# An antibody Fv against a Cereibacter glyoxalase family protein

The starting design is an antibody Fv set against a glyoxalase family protein from Cereibacter. All structures and binding outcomes here are computed, and none comes from an assay.

Target: MIDQCSLHVTDLERSRCFYDAALGRLGIPTGRAARSGVHWVGDGVEAFSINEIRSGRNARQVREAHLAFVARSRPAVDAFHAAALRAGGRNDREPGLRPEYHPNYYAALVLDPDGHRIEAVCHTPD

Starting design: VH: EVQLQESGPGLVKPGGSLSLSCAASGFTFSNAWMSWVRQTPERGLEWVAYILYDPDLSYAPSTVKGRFTVSRDNAKNTLYLQMNSLTSEDTAVYYCAARRRYQSIPFAYWGQGTLVTVSS VL: DIQMTQSPASLSASVGDRVTITCRASENIRNNLAWYQQKPGKSPKLLVYNAKTLLEGVPSRFSGSGSGTDFSLTISSLQPEDFATYYCQHYYSMPWTFGSGTKLEIK

Structure prediction before any mutation:
Amino acid sequence: MIDQCSLHVTDLERSRCFYDAALGRLGIPTGRAARSGVHWVGDGVEAFSINEIRSGRNARQVREAHLAFVARSRPAVDAFHAAALRAGGRNDREPGLRPEYHPNYYAALVLDPDGHRIEAVCHTPD
Amino acid sequence: EVQLQESGPGLVKPGGSLSLSCAASGFTFSNAWMSWVRQTPERGLEWVAYILYDPDLSYAPSTVKGRFTVSRDNAKNTLYLQMNSLTSEDTAVYYCAARRRYQSIPFAYWGQGTLVTVSS
Amino acid sequence: DIQMTQSPASLSASVGDRVTITCRASENIRNNLAWYQQKPGKSPKLLVYNAKTLLEGVPSRFSGSGSGTDFSLTISSLQPEDFATYYCQHYYSMPWTFGSGTKLEIK
């Protein structure tokens, strides 16, 4: 359904370190540098990337996005959250069940260095 | 029915080392985040370490980084704090605390605390 | 590091009084704030998390309010068992830090 998603960030190396730490806990390999960004591979596809907006207009107006990544287990959601906070992220919602969505929705939410809301979610019981 | 019990009080000279333990029962220890918090009358409460159920995910703030190491043994339901290069500023009551995985509730379970005294 | 400033440092009150304790964060922490109660010789007890959510089993006379940088804990009708020290704590970013406490004493 979605082929690619890209986020704008204000400091590429800072955000690369954050996403390597957080997404690594979801089984996603270290991001690969490209011409103007960093790309991560999920299920054999480079489906997620970040691109820097450094100077000029709109740098301070990076708009908050909300992106959720699939986690294969509830422990992976927990590890994602812990790794994200250690890498300079901020807490949005601690790991736990979200029964308002469905009984097995288990998720954590963090803010990346630019304020993007990044979620990891597991839909199956352990 | 959750119970956390820190090791007994310790007295150590400056420059010395001490290892604390915290025995846990009444919950699935391998599913819990664990932490150490210390308290003095002058400085109040301070987080000094936390560790996820995976021992490789741990954190210590800059005040104790490099001197304090948190670890856990999930088979023994025990949390540890290794404290090295101690000074009088490390004199405090040390608590262990727990947060269980399936609840979006911060650290709600605390031990009774154990006094560590660092003095000549 | 985010600094948590509590006020007042101490407060004298009578049973039945309404009391309010405040906590200010040095930067926006959204709703990532907890309140703890501690009696002498005892460990801290969690009362409120996410700024406003009462932990199950905590009496309804306790309430939390605020978001962003300014937060309050209110006890609507003070009981003898409520004389204690109260701490706020944020969990927005590492490291987690506590306020310096508010000691609530009997008048």

Numbering is sequential along each chain, and binder residues are marked VH or VL. VH W33, L52, Y53, L57 and Y59 lie along the target's helical stretch from P75 to R86. In CDR-H3, VH R99 forms a salt bridge with target E94, and VH R101 with target D126. VL R30, N32 and Y92 meet the target strand around N91. Each round is compared with the parent sequence, the best design so far.

## The VH loops and the target's N91 strand

Round 1 substitutes D to W at VH position 56 and R to W at VH position 101, and predicted affinity is far lower. VH 56 trades a glancing contact with target R86 for one with R25. VH 101 still touches target D126 but loses that salt bridge, its contact with D78 and its backbone hydrogen bond to Y106. Either bulky ring could be responsible.

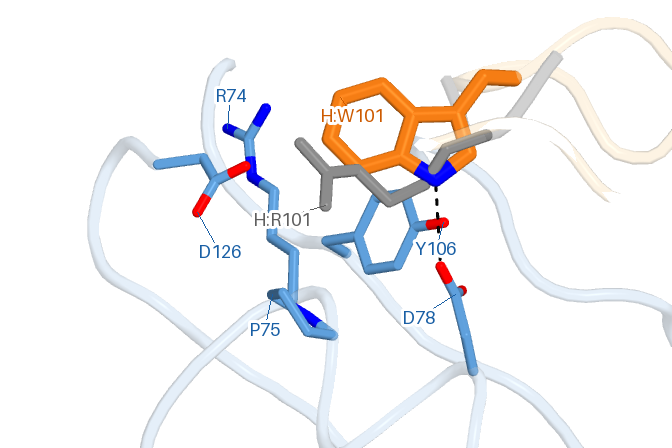
R to W at VH 101 near target D78, Y106 and D126, with the old side chain gray, the new one orange and target residues blue. Each close-up shows one of several predicted models, with close polar atoms joined by dashes; the text follows the consensus of the predictions, so the two can differ.

Round 2, R to M at VL position 30, is predicted to be harmless. Arginine pairs with target D92 and leans on L111, but also sits near the positive R117. Methionine only grazes N91, D92 and L111. The lost attraction and the relieved repulsion may cancel.

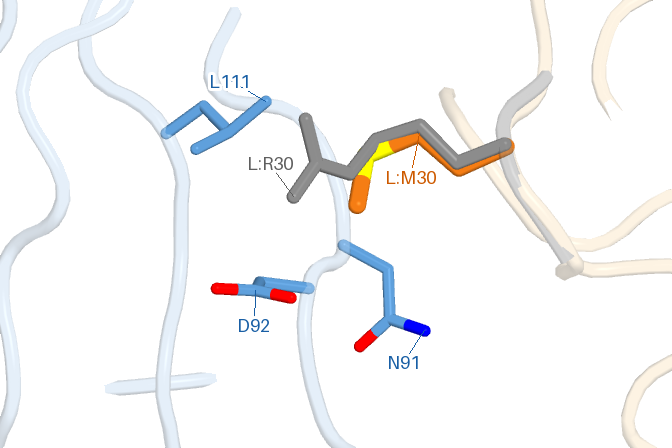
R to M at VL 30, with target N91, D92 and L111.

Round 3 combines P to D at VH position 55 with M to L at VL position 94 and is predicted to improve binding. VH 55 makes no lasting target contact in either form. The branched leucine keeps methionine's contact with target L85 and also reaches R86. A snugger nonpolar fit is plausible, though VH 55 could act through loop shape. Both substitutions enter the parent sequence.

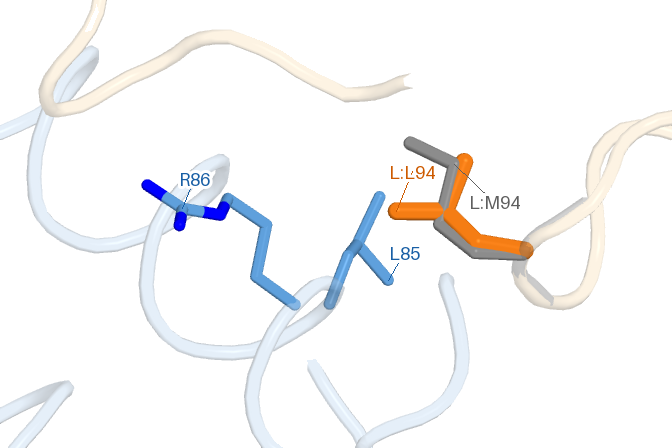
M to L at VL 94, with target L85 and R86.

In round 4, R to D at VL position 30 and Y to Q at VL position 91 leave predicted affinity about level. Aspartate gives up the contacts with target D92 and L111, and glutamine merely brushes E94, where tyrosine rested. Contacts elsewhere are both gained and lost. Again the VL 30 salt bridge looks dispensable, but neither substitution is kept.

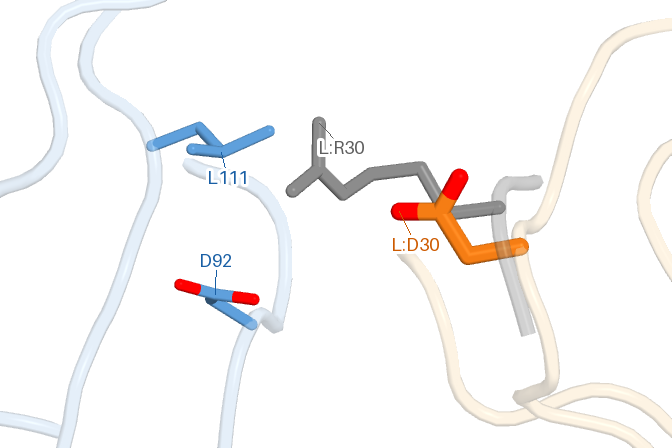
R to D at VL 30, with target D92 and L111.

## VH along the target helix

Round 5 brings W to Y at VH position 33 and Y to F at VH position 53, with little change in predicted binding. The smaller ring at VH 33 loses target P95 but stays against D78 and hydrogen bonds to it. Phenylalanine settles more closely against target P75 and D78. These aromatic exchanges seem tolerated, and the parent sequence stands.

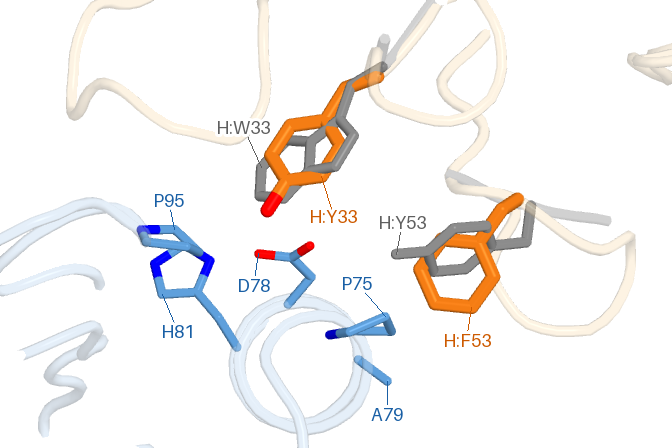
W to Y at VH 33 and Y to F at VH 53, with target P75, D78 and P95.

Round 6, L to E at VH position 57 with S to D at VL position 93, is computed to be unfavorable. Glutamate gains a salt bridge to target R25 and keeps A79, but loses leucine's contacts with A82 and A83. Aspartate at VL 93 has less contact with target R90 than serine had. A charge may suit the alanine patch poorly, though the two effects cannot be separated. Both are dropped.

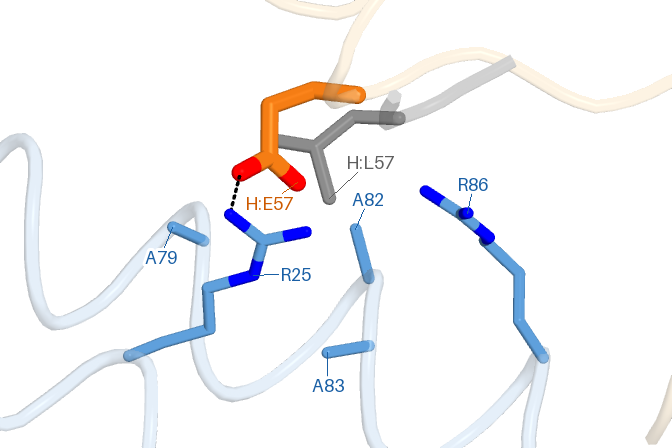
L to E at VH 57, with target R25, A79, A82 and A83.

Round 7 pairs D to P at VH position 56 with R to V at VH position 99 and is predicted to impair binding. VH 56 loses its backbone hydrogen bond to target R86. Valine, short and uncharged, keeps neither the salt bridge to target E94 nor the hydrogen bond to the P95 backbone. Either loss could matter, and the parent sequence stays.

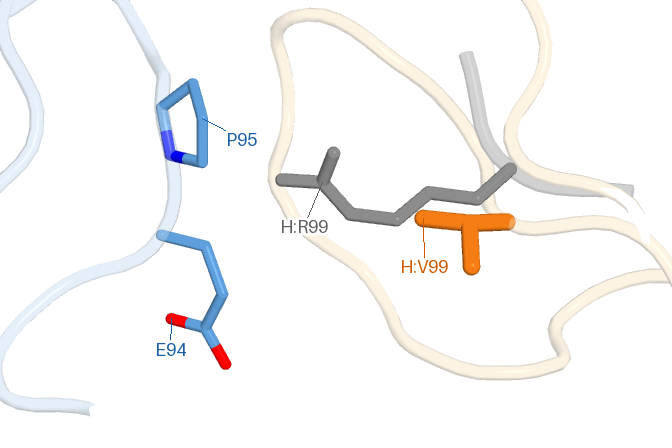
R to V at VH 99, with target E94 and P95.

With S to N at VH position 58 and R to W at VH position 101, round 8 has higher predicted affinity. VH 58 keeps its backbone hydrogen bond to target R86. VH 101 loses its bonds to target D78 and Y106 and makes no persistent new contact, so the contacts do not explain the gain. Both substitutions are carried forward. The result casts suspicion on VH W56 in round 1, although the parent sequence differed there.

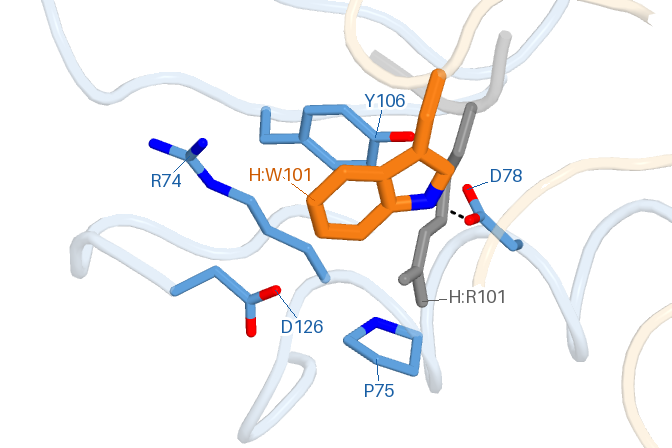
R to W at VH 101, with target R74, D78, Y106 and D126.

## Around target E94

Round 9 makes W to V at VH position 33 and Y to S at VL position 91, and is predicted to be harmful. Valine loses tryptophan's contact with target H81, while serine only skims N91 and E94. Replacing rings with small side chains probably leaves the interface underfilled. Neither is kept.

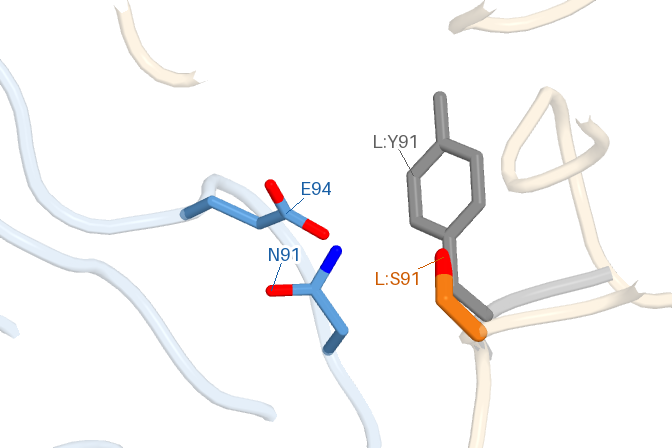
Y to S at VL 91, with target N91 and E94.

In round 10, Y to E at VL position 91 alone lowers predicted affinity and is set aside. A carboxylate now sits near target E94 in place of the ring. VH R99 and Y102 also lose hydrogen bonds to the target backbone at P95 and L97. Repulsion between the glutamates is the likely cause.

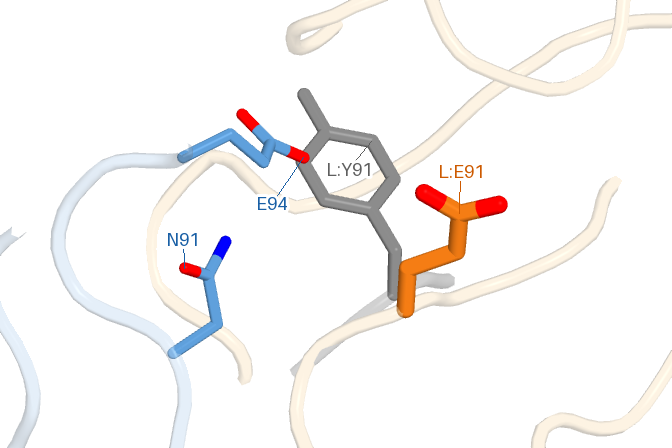
Y to E at VL 91, with target N91 and E94.

Round 11, Q to W at VH position 103 and S to W at VH position 104, is computed to be strongly unfavorable. VH 103 moves from light contact with target P95 and G96 to lie against P99. VH 104 still touches target E94 but loses serine's hydrogen bonds to the E94 and P95 backbone. The rings may crowd a loop better met by small polar groups, and both are discarded.

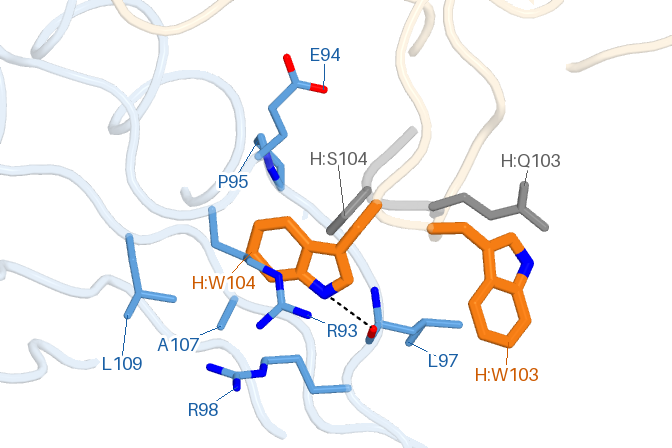
Q to W at VH 103 and S to W at VH 104, with target E94, P95 and L97.

## The VL CDR3 and VH CDR2 surfaces

Round 12, S to V at VL position 93, is predicted to be neutral. Valine rests against target R90, which serine only grazes in this model, while VL Y92 loses touch with target L111. The exchange appears even, and serine stays.

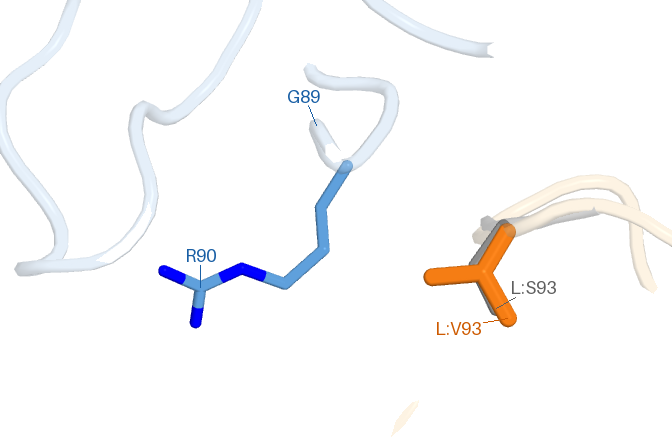
S to V at VL 93, with target G89 and R90.

In round 13, Y to S at VH position 53 hardly moves predicted affinity. The ring's contact with target P75 disappears, while VH L52 gains target A79 and VH D56 pairs with target R25. The ring seems optional, perhaps because neighbors compensate. The parent sequence is unchanged.

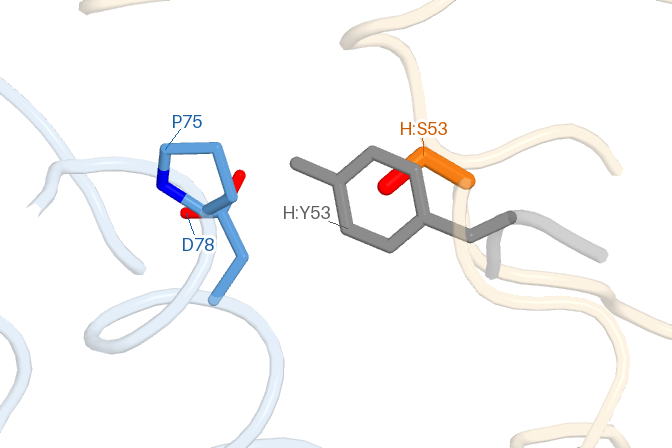
Y to S at VH 53, with target P75 and D78.

Round 14, Y to R at VL position 91, is predicted to be helpful and joins the parent sequence. Where tyrosine simply lay against target E94, arginine forms a salt bridge. VH W33 also gains contact with target P95. With glutamate unfavorable here and arginine favorable, each tested alone, charge complementarity is the natural inference.

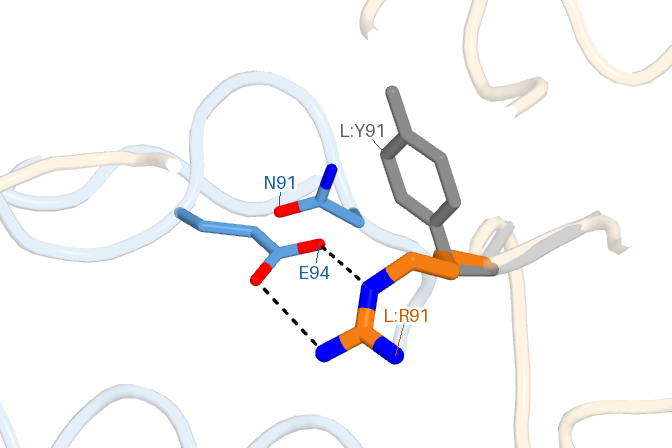
Y to R at VL 91, with target N91 and E94.

Round 15 tries W to F at VH position 33 and L to N at VH position 57, and predicted binding is essentially unchanged. Phenylalanine loses tryptophan's contacts with target D78, H81, A82 and P95, and asparagine only skims R25, A79 and R86. New hydrogen bonds from VH Y50 to target R86 and VH R99 to target Y106 may compensate. Neither substitution is adopted.

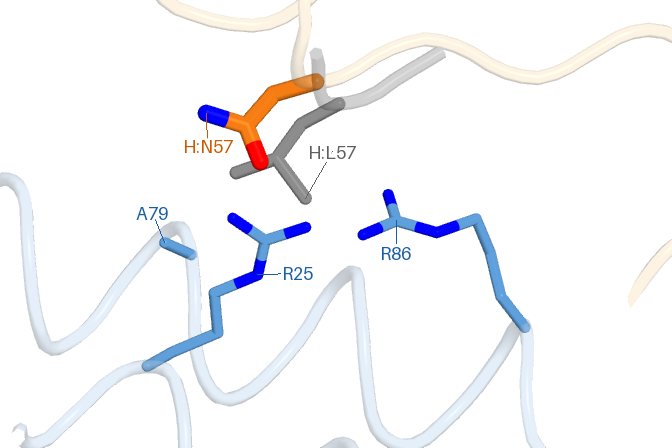
L to N at VH 57, with target R25, A79 and R86.

## The whole interface

The best design comes from round 14 and carries VH D55, N58 and W101 with VL R91 and L94. Its predicted affinity is far higher than the starting design's, and its interface is modelled with confidence.

Final design: VH: EVQLQESGPGLVKPGGSLSLSCAASGFTFSNAWMSWVRQTPERGLEWVAYILYDDDLNYAPSTVKGRFTVSRDNAKNTLYLQMNSLTSEDTAVYYCAARRWYQSIPFAYWGQGTLVTVSS VL: DIQMTQSPASLSASVGDRVTITCRASENIRNNLAWYQQKPGKSPKLLVYNAKTLLEGVPSRFSGSGSGTDFSLTISSLQPEDFATYYCQHRYSLPWTFGSGTKLEIK

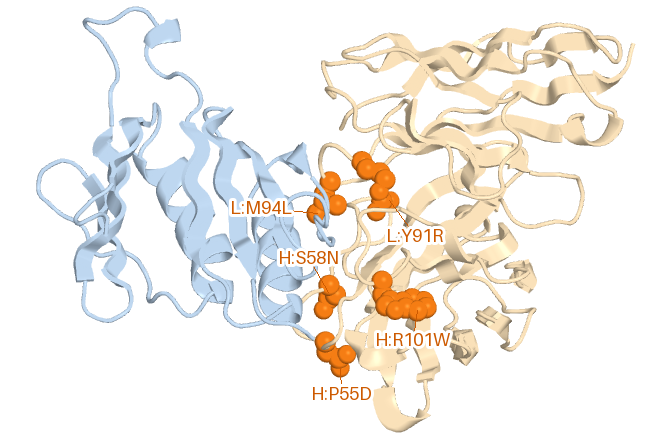
The final complex, with the target pale blue, the binder pale orange and side chains that differ from the start as orange spheres.

The predictions most clearly favor a positive side chain at VL 91, facing target E94, and disfavor an acid there. From paired substitutions, they more tentatively favor keeping VH R99 and the small, polar VH S104 against the target's E94 and P95. Along the helix they favor an aromatic at VH 33, an uncharged residue at VH 57 and leucine at VL 94, beside target L85 and R86.

VH L52, VH Y102 and VL Y92 also carry the modelled interface but are untested, while VL 30 and VH 53 appear tolerant. The predictions argue against tryptophans at VH 103 and 104 together and, less certainly, against tryptophan or proline at VH 56.